The surface this antibody Fv covers on SdhE, an FAD assembly factor from Pseudomonadota, is a short loop and the helices around it. Arginines cluster around a tryptophan on one side, and acidic residues lie on the other.

The target sequence is: MTSERIGRIRWRCRRGMLENDLILARYLDAHADTLTEAELAVLDRLLDLPDNELWDLIAGRGAPPDAGIAEFVAQLRAA

The starting design is: VH: EVQLQESGAELMKPGASVKISCKATGYTIRRYLMEWIKQRPGHSLEWIGEINPLLGEAYYNEKVKGKVTFTADASSNTAYMQLSSLTSEDSAVYYCARLDDGDFYWGQGTTLTVSS VL: DIELTQSPATLSVTPGDSVSLSCRASQSVDKYLHWYQQKSHESPRLLIKYVSQSISGIPSRFSGSGSGTDFTLSINSVETEDFGVYFCQQDDSAPITFGGGTKLDIK

Co-folded model of the target and the binder:
């Protein structure tokens, strides 16, 4: 994955609410170089969620929309 | 009930510096990115950049590098933008805005006039 | 920098007309395209985010469509309160950029 593509993904992960933004930035610092296209597709769907819903999922509240998002959120918590 | 109250209008001479404040009420600035936007008369809106008030980290539009500095003060719940070496091209309305998922919540704007 | 080109620059309409405002991006901005209204002496107000998502408190006569590089803001049955300037804005990549605006005059 090119450094330009990584930079664009980082930009898209910054959404304004710092609780989510900092967790996503930390995850990307550790994992961006090894993300698969399947994982990137899950990230794209995760970024469709409103910030409050994403935060609820990270905090262990609410039901993930699908198994891919559930697994990605678990990785965000572990990062 | 979120409000962003900017400092009042400024009349400045070329070469001076000015510091515009943006006081937030209804939320704590450490929780959201703060954006700064410029609008010259008869022109569109121009993004100046943003600050992460929690970390104090700023990201500037390349076009304004060296012209502006962002700071934030959590104790007063206020963000600041300093403009240096003022020219007539700096005459504009300056907005602060809280960013939340594509939604800018705007201050009322600060009019800066740079006149010799 | 991604350039957003809006057309027409000015549009004069009679209340009750339906209009479409165009925004074209110099490269794909995916879905990261938003629309604002700015009335004289006021801060901009968000009308539509992410191409077509409605905003609470905005009249349903405002709608958005498009994808990639071509986007449209539609106003069905324009009201006298709608005159002002309309901007598109992208945040697909830094720097954030705005279109030049379309001025809507009511006649």
């Amino acid at each position: 994955m090119t450094s330009e593509r990584i930079g664009r993904i980082r930009w898209r992960c910054r959404r304004g609410m710092l609780e989510n933004d900092l967790i996503l930035a930390r995850y990307l610092d550790a994992h961006a170089d090894t993300l698969t296209e399947a994982e990137l597709a899950v990230l794209d769907r995760l970024l469709d969620l409103p910030d409050n819903e994403l935060w609820d999922l990270i905090a262990g509240r609410g039901a993930p929309p699908d198994a891919g998002i559930a697994e990605f959120v678990a990785q965000l918590r572990a990062a | 009930e979120v409000q962003l109250q900017e400092s009042g209008a400024e009349l400045m001479k070329p070469g001076a510096s000015v510091k515009i404040s943006c006081k937030a009420t209804g939320y704590t600035i450490r929780r959201y990115l703060m954006e700064w936007i410029k609008q010259r008369p008869g022109h569109s809106l121009e993004w100046i950049g943003e600050i992460n008030p929690l970390l104090g980290e700023a990201y500037y539009n390349e076009k304004v590098k060296g012209k502006v500095t962002f700071t934030a003060d959590a104790s007063s719940n206020t963000a600041y933008m300093q403009l240096s070496s003022l020219t007539s091209e700096d005459s504009a309305v300056y907005y602060c805005a809280r960013l939340d998922d594509g939604d800018f919540y705007w201050g009322q704007g600060t009019t800066l006039t740079v006149s010799s | 920098d991604i350039e957003l080109t809006q057309s027409p620059a000015t549009l004069s309409v009679t209340p009750g007309d339906s209009v479409s405002l165009s925004c074209r991006a110099s490269q794909s901005v995916d879905k990261y395209l938003h629309w604002y209204q700015q009335k004289s002496h006021e801060s901009p107000r968000l009308l539509i985010k992410y191409v077509s998502q409605s905003i609470s408190g905005i009249p349903s006569r405002f709608s958005g469509s498009g994808s990639g590089t071509d986007f449209t803001l539609s106003i069905n049955s324009v009201e006298t309160e709608d005159f002002g300037v309309y901007f598109c804005q992208q945040d697909d990549s830094a720097p954030i950029t705005f279109g030049g605006g379309t001025k809507l005059d009511i006649k």

All structures and binding changes here come from computer prediction, and none is measured. Binder residues carry HC or LC for heavy or light chain, numbered sequentially along each, and unprefixed residues belong to the target. Each round modifies the reference, the best design so far.

Would we regret ordering L to K at HC position 99 with D to G at LC position 91? No, predicted binding improves, and this becomes the reference. HC K99, in CDR-H3, keeps the leucine's packing against R15 and G16 and adds a hydrogen bond to the backbone of R14. LC G91 still bonds to W11 through its backbone. HC E35 loses its salt bridge to R14, but HC E50 gains contact with W11 and LC Q27 bonds to R8. Lysine's long stem and polar tip plausibly suit this loop, though either substitution could be responsible.

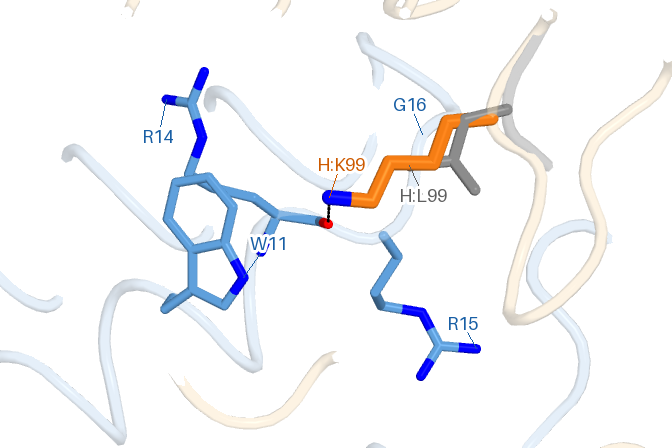
L to K at HC position 99 beside W11, R14, R15 and G16, with the old side chain gray, the new one orange and target residues blue. Each close-up shows one of several predicted models, with close polar atoms joined by dashes; only those that persist from model to model count as bonds in the text.

Which tag fits K to G at HC position 99 with I to L at LC position 96: better, worse or tie? Far worse, by prediction. No reliable complex emerges, so new contacts cannot be read. Glycine discards the side chain that lay against R15 and G16, while leucine reshapes a contact with W11, and either may matter.

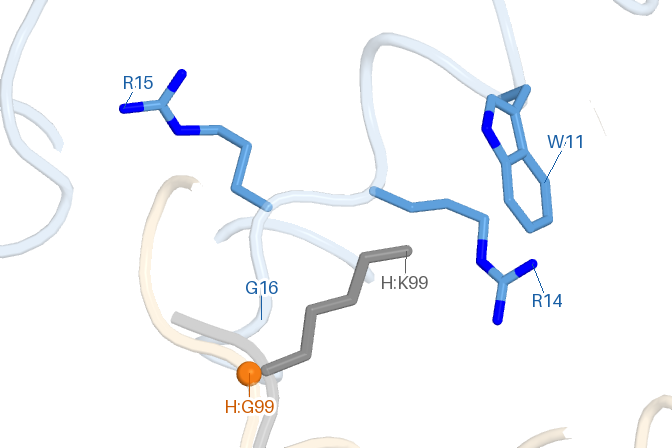
K to G at HC position 99, with W11 and R14 to G16.

Could K to Y at HC position 99 with D to N at HC position 100 give a tighter hold? No, the modelled hold is looser. HC N100 replaces an aspartate uncomfortably near D51 with a hydrogen bond to it. HC Y99 rests against R14, R15 and G16 but lacks lysine's bond to the R14 backbone, a loss that may outweigh the relief of charge.

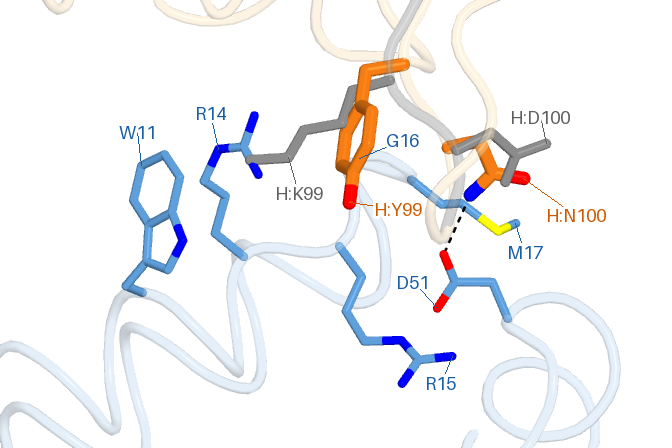
K to Y at HC position 99 and D to N at HC position 100, with R14 to G16 and D51.

Does the binder attach better after L to K at HC position 33 and D to E at HC position 101? No, it is predicted to attach far less well, and its placement is uncertain. In the reference, HC L33 of CDR-H1 nestles against R14, G16 and L18, and HC D101 pairs with R15. A positive charge beside R14 could be costly, as could lengthening the acid.

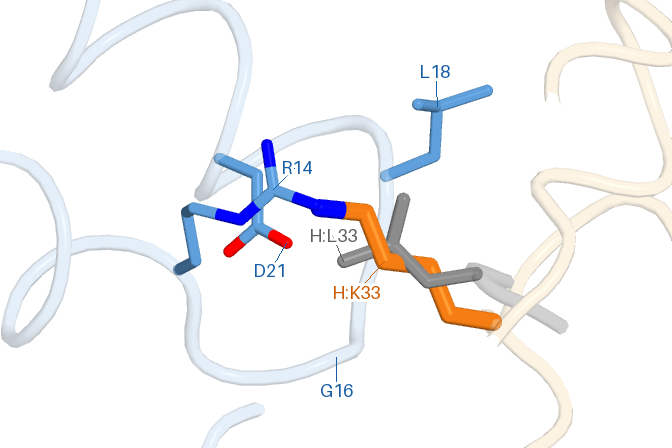
L to K at HC position 33, with R14, G16, L18 and D21.

Is D to R at HC position 101 with A to P at LC position 94 deleterious? Yes, severely so in the prediction. HC R101 keeps the backbone bond to R15 and reaches D48, but the salt bridge to R15 gives way to neighbouring positive charges, a likely penalty. LC P94 touches W11 as alanine did, while LC Q27 and LC S28 release R8.

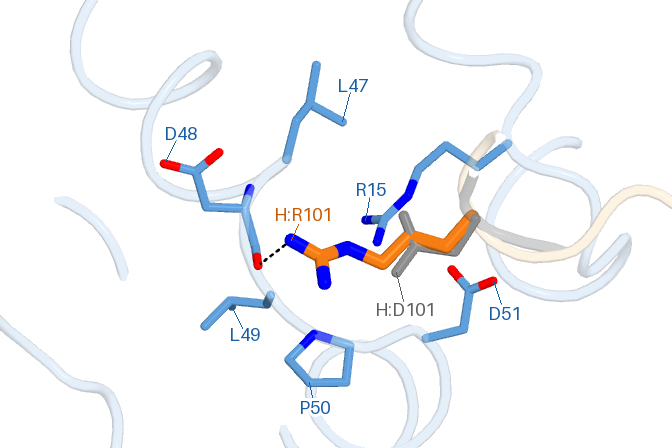
D to R at HC position 101, with R15 and L47 to D51.

Would we be sorry to order Y to I at HC position 59 with A to L at LC position 94? Probably, since computed binding gets worse. HC I59, in CDR-H2, meets R14 instead of W11. LC L94 stays against W11, but framework residue HC W47 loses it, and bonds to R8 disappear. The tryptophan seems to prefer its original aromatic neighbours.

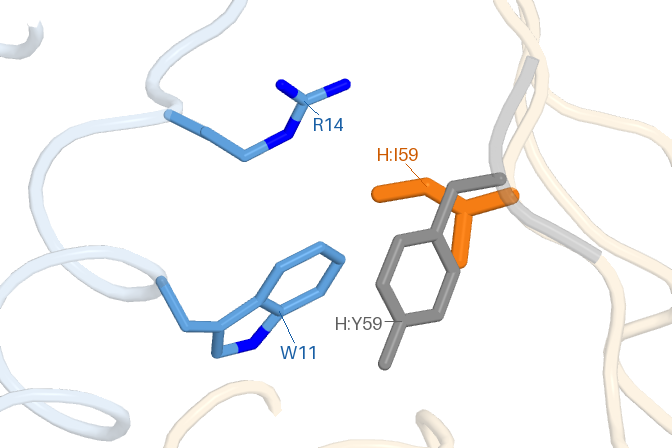
Y to I at HC position 59, with W11 and R14.

Is D to W at HC position 101 with G to W at LC position 91 better, worse or a tie? The prediction says worse. HC W101 spreads over R15, D48, L49 and P50 and bonds to the backbones of L47 and L49, while LC W91 retains the backbone bond to W11. The salt bridge to R15 goes, but such broad new contact leaves the decline hard to explain.

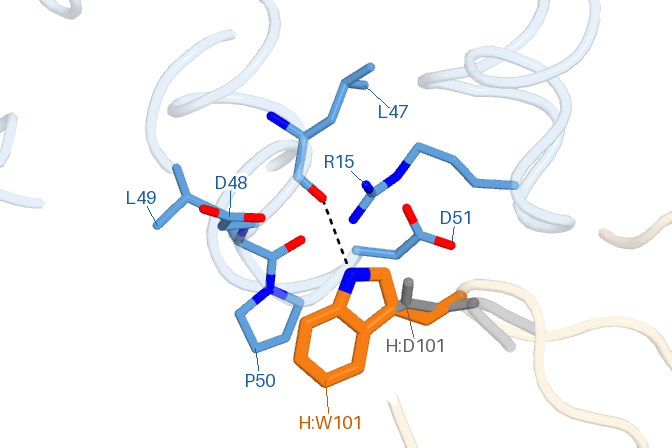
D to W at HC position 101, with R15 and L47 to D51.

Might K to Q at HC position 99 with S to V at LC position 28 tighten the grip? No, the expected grip is much looser. LC V28 preserves the backbone bond to R8. HC Q99 touches only G16, giving up both R15 and the R14 backbone, which suggests that a polar tip needs lysine's reach or charge here.

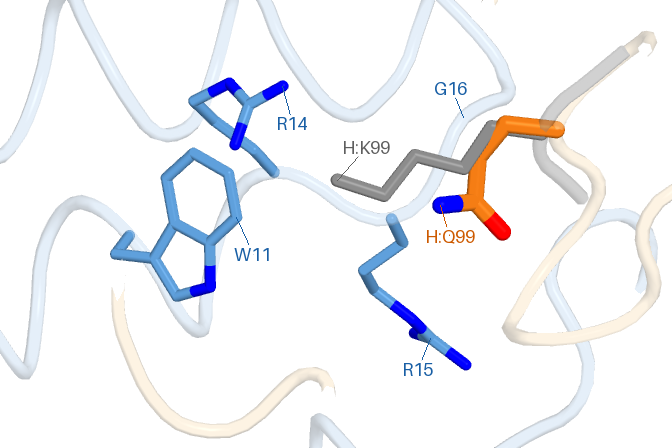
K to Q at HC position 99, with W11 and R14 to G16.

After L to F at both HC position 33 and HC position 55, does the binder attach better? No, predicted attachment is far poorer, with no trustworthy arrangement to inspect. HC L55 only grazes L22 in the reference, whereas HC L33 sits close against the loop, so crowding by a ring at HC position 33 is a reasonable suspicion.

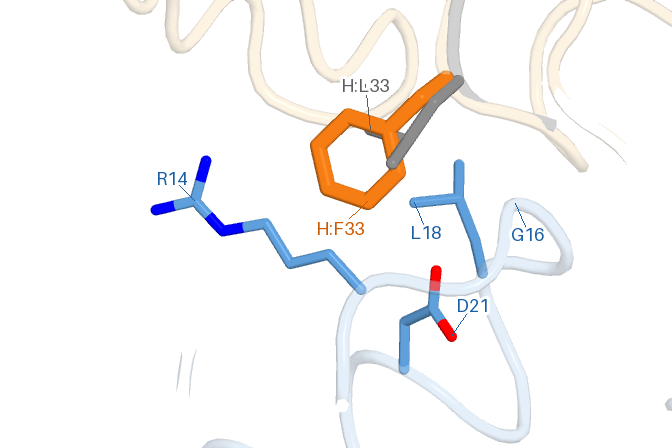
L to F at HC position 33, with R14, G16, L18 and D21.

Does L to Y at HC position 33 with D to G at LC position 30 harm binding? Yes, the computed harm is large, and the binder's position is again unresolved. Tyrosine may be too bulky beside G16, but glycine also removes the CDR-L1 acid that pairs with R12, so the cause stays open.

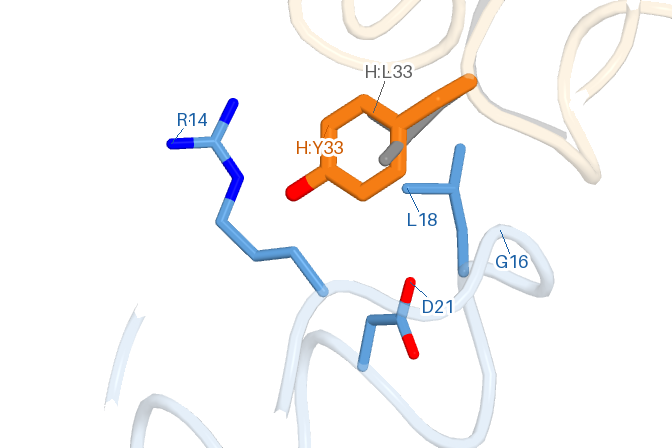
L to Y at HC position 33, with R14, G16, L18 and D21.

Would ordering L to N at HC position 33 with D to G at HC position 100 bring regret? Probably, as predicted binding falls sharply. HC N33 keeps the backbone bond to G16 and adds a hydrogen bond to D21, but leucine's packing vanishes. HC G100 makes little contact, and HC D101 trades its R15 salt bridge for contacts with P50 and D51. The new polar bond seems a poor substitute for a snug hydrophobic fit.

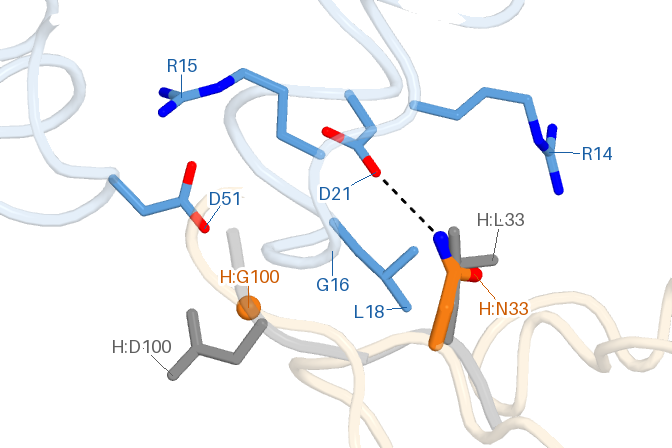
L to N at HC position 33 and D to G at HC position 100, with R14 to G16, L18, D21 and D51.

How should we tag Y to F at HC position 32 with I to W at LC position 96: better, worse or tie? Worse, as modelled. HC F32 covers G16 and M17 just as tyrosine does. LC W96, in CDR-L3, still meets W11, but HC W47 and HC E50 lose it, suggesting that the large ring displaces its neighbours.

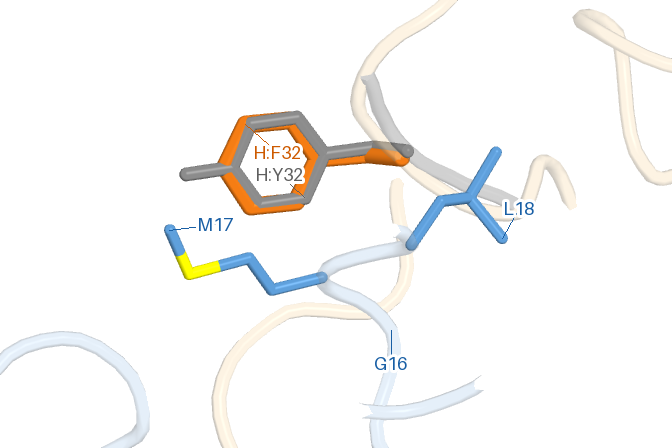
Y to F at HC position 32, with G16, M17 and L18.

Could E to D at HC position 50 with Y to I at LC position 32 strengthen the hold? No, the predicted hold weakens. The shorter HC D50 still pairs with R14 but misses W11. LC I32 merely brushes R12, where tyrosine lay against it, and LC D92 loses its salt bridge to R12. Reach probably matters at both sites.

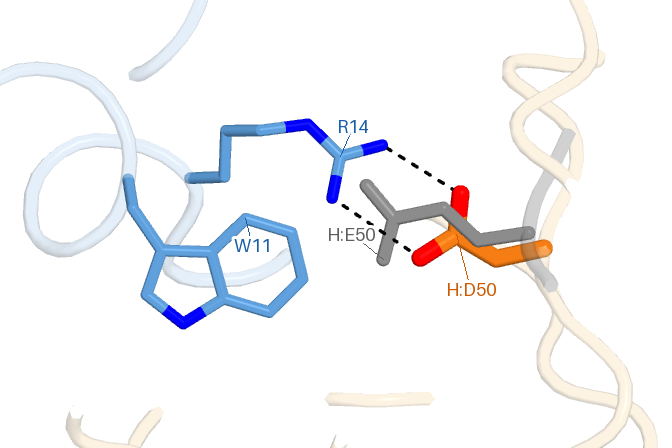
E to D at HC position 50, with W11 and R14.

Does the binder attach better with D to N at HC position 100 and I to V at LC position 96? Yes, it is predicted to attach better, and this becomes the reference. HC N100 hardly touches R15 or D51 but removes a negative charge near the latter. HC D101 gains packing on P50 and hydrogen bonds with D51, though its own charge now lies close by. LC V96 stays against W11, while LC G91 loses its bond there. Charge relief may help, yet both earlier variants lacking this aspartate fared poorly with other accompanying substitutions, and valine may contribute.

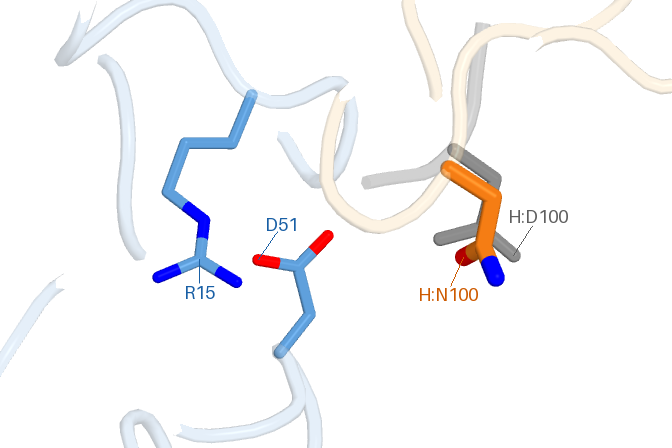
D to N at HC position 100, with R15 and D51.

Is R to K at HC position 31 with A to P at LC position 94 deleterious? No, it is predicted to be about neutral, and the reference stands. HC K31 keeps the backbone bond to L18 but drops the salt bridge to E19. LC P94 still touches W11, which loses LC V96 and regains LC G91. Proline's tolerance here hints that arginine caused the earlier decline at HC position 101, although the reference has since changed.

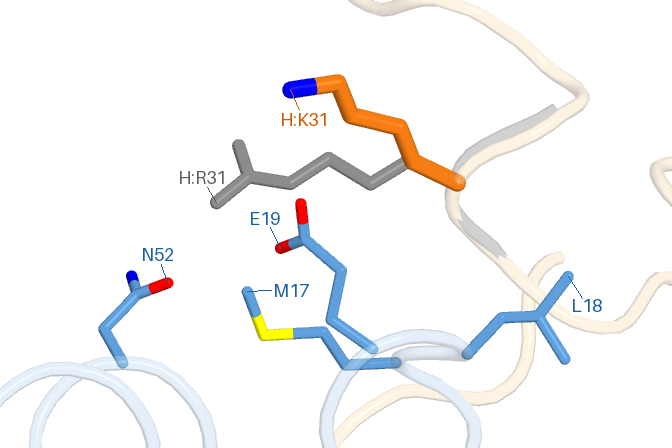
R to K at HC position 31, with M17, L18, E19 and N52.

The best design overall carries HC K99, HC N100, LC G91 and LC V96. Its modelled interface is confident, and its predicted binding is far better than at the start.

Its sequence is: VH: EVQLQESGAELMKPGASVKISCKATGYTIRRYLMEWIKQRPGHSLEWIGEINPLLGEAYYNEKVKGKVTFTADASSNTAYMQLSSLTSEDSAVYYCARKNDGDFYWGQGTTLTVSS VL: DIELTQSPATLSVTPGDSVSLSCRASQSVDKYLHWYQQKSHESPRLLIKYVSQSISGIPSRFSGSGSGTDFTLSINSVETEDFGVYFCQQGDSAPVTFGGGTKLDIK

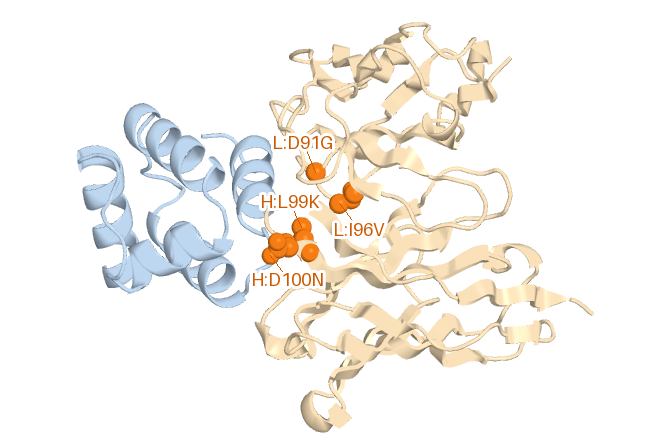
The final complex, with the target pale blue, the binder pale orange and side chains that differ from the start as orange spheres.

So what does this target want? Since substitutions came in pairs, each preference is an inference. Along the loop from R14 to L18, the predictions favor leucine at HC position 33, lysine at HC position 99 and aspartate at HC position 101, with neutral asparagine at HC position 100 near D51. Around W11, they favor aromatic HC W47 and HC Y59 beside compact residues at LC positions 91, 94 and 96. For the arginines, they favor HC E50 facing R14, LC D30 and LC Y32 facing R12, and LC D92 bridging R8 and R12.

They disfavor rings or polar groups at HC position 33, replacing HC K99, positive charge at HC position 101 beside R15, and extra bulk around W11, even when a substitution brings new contacts.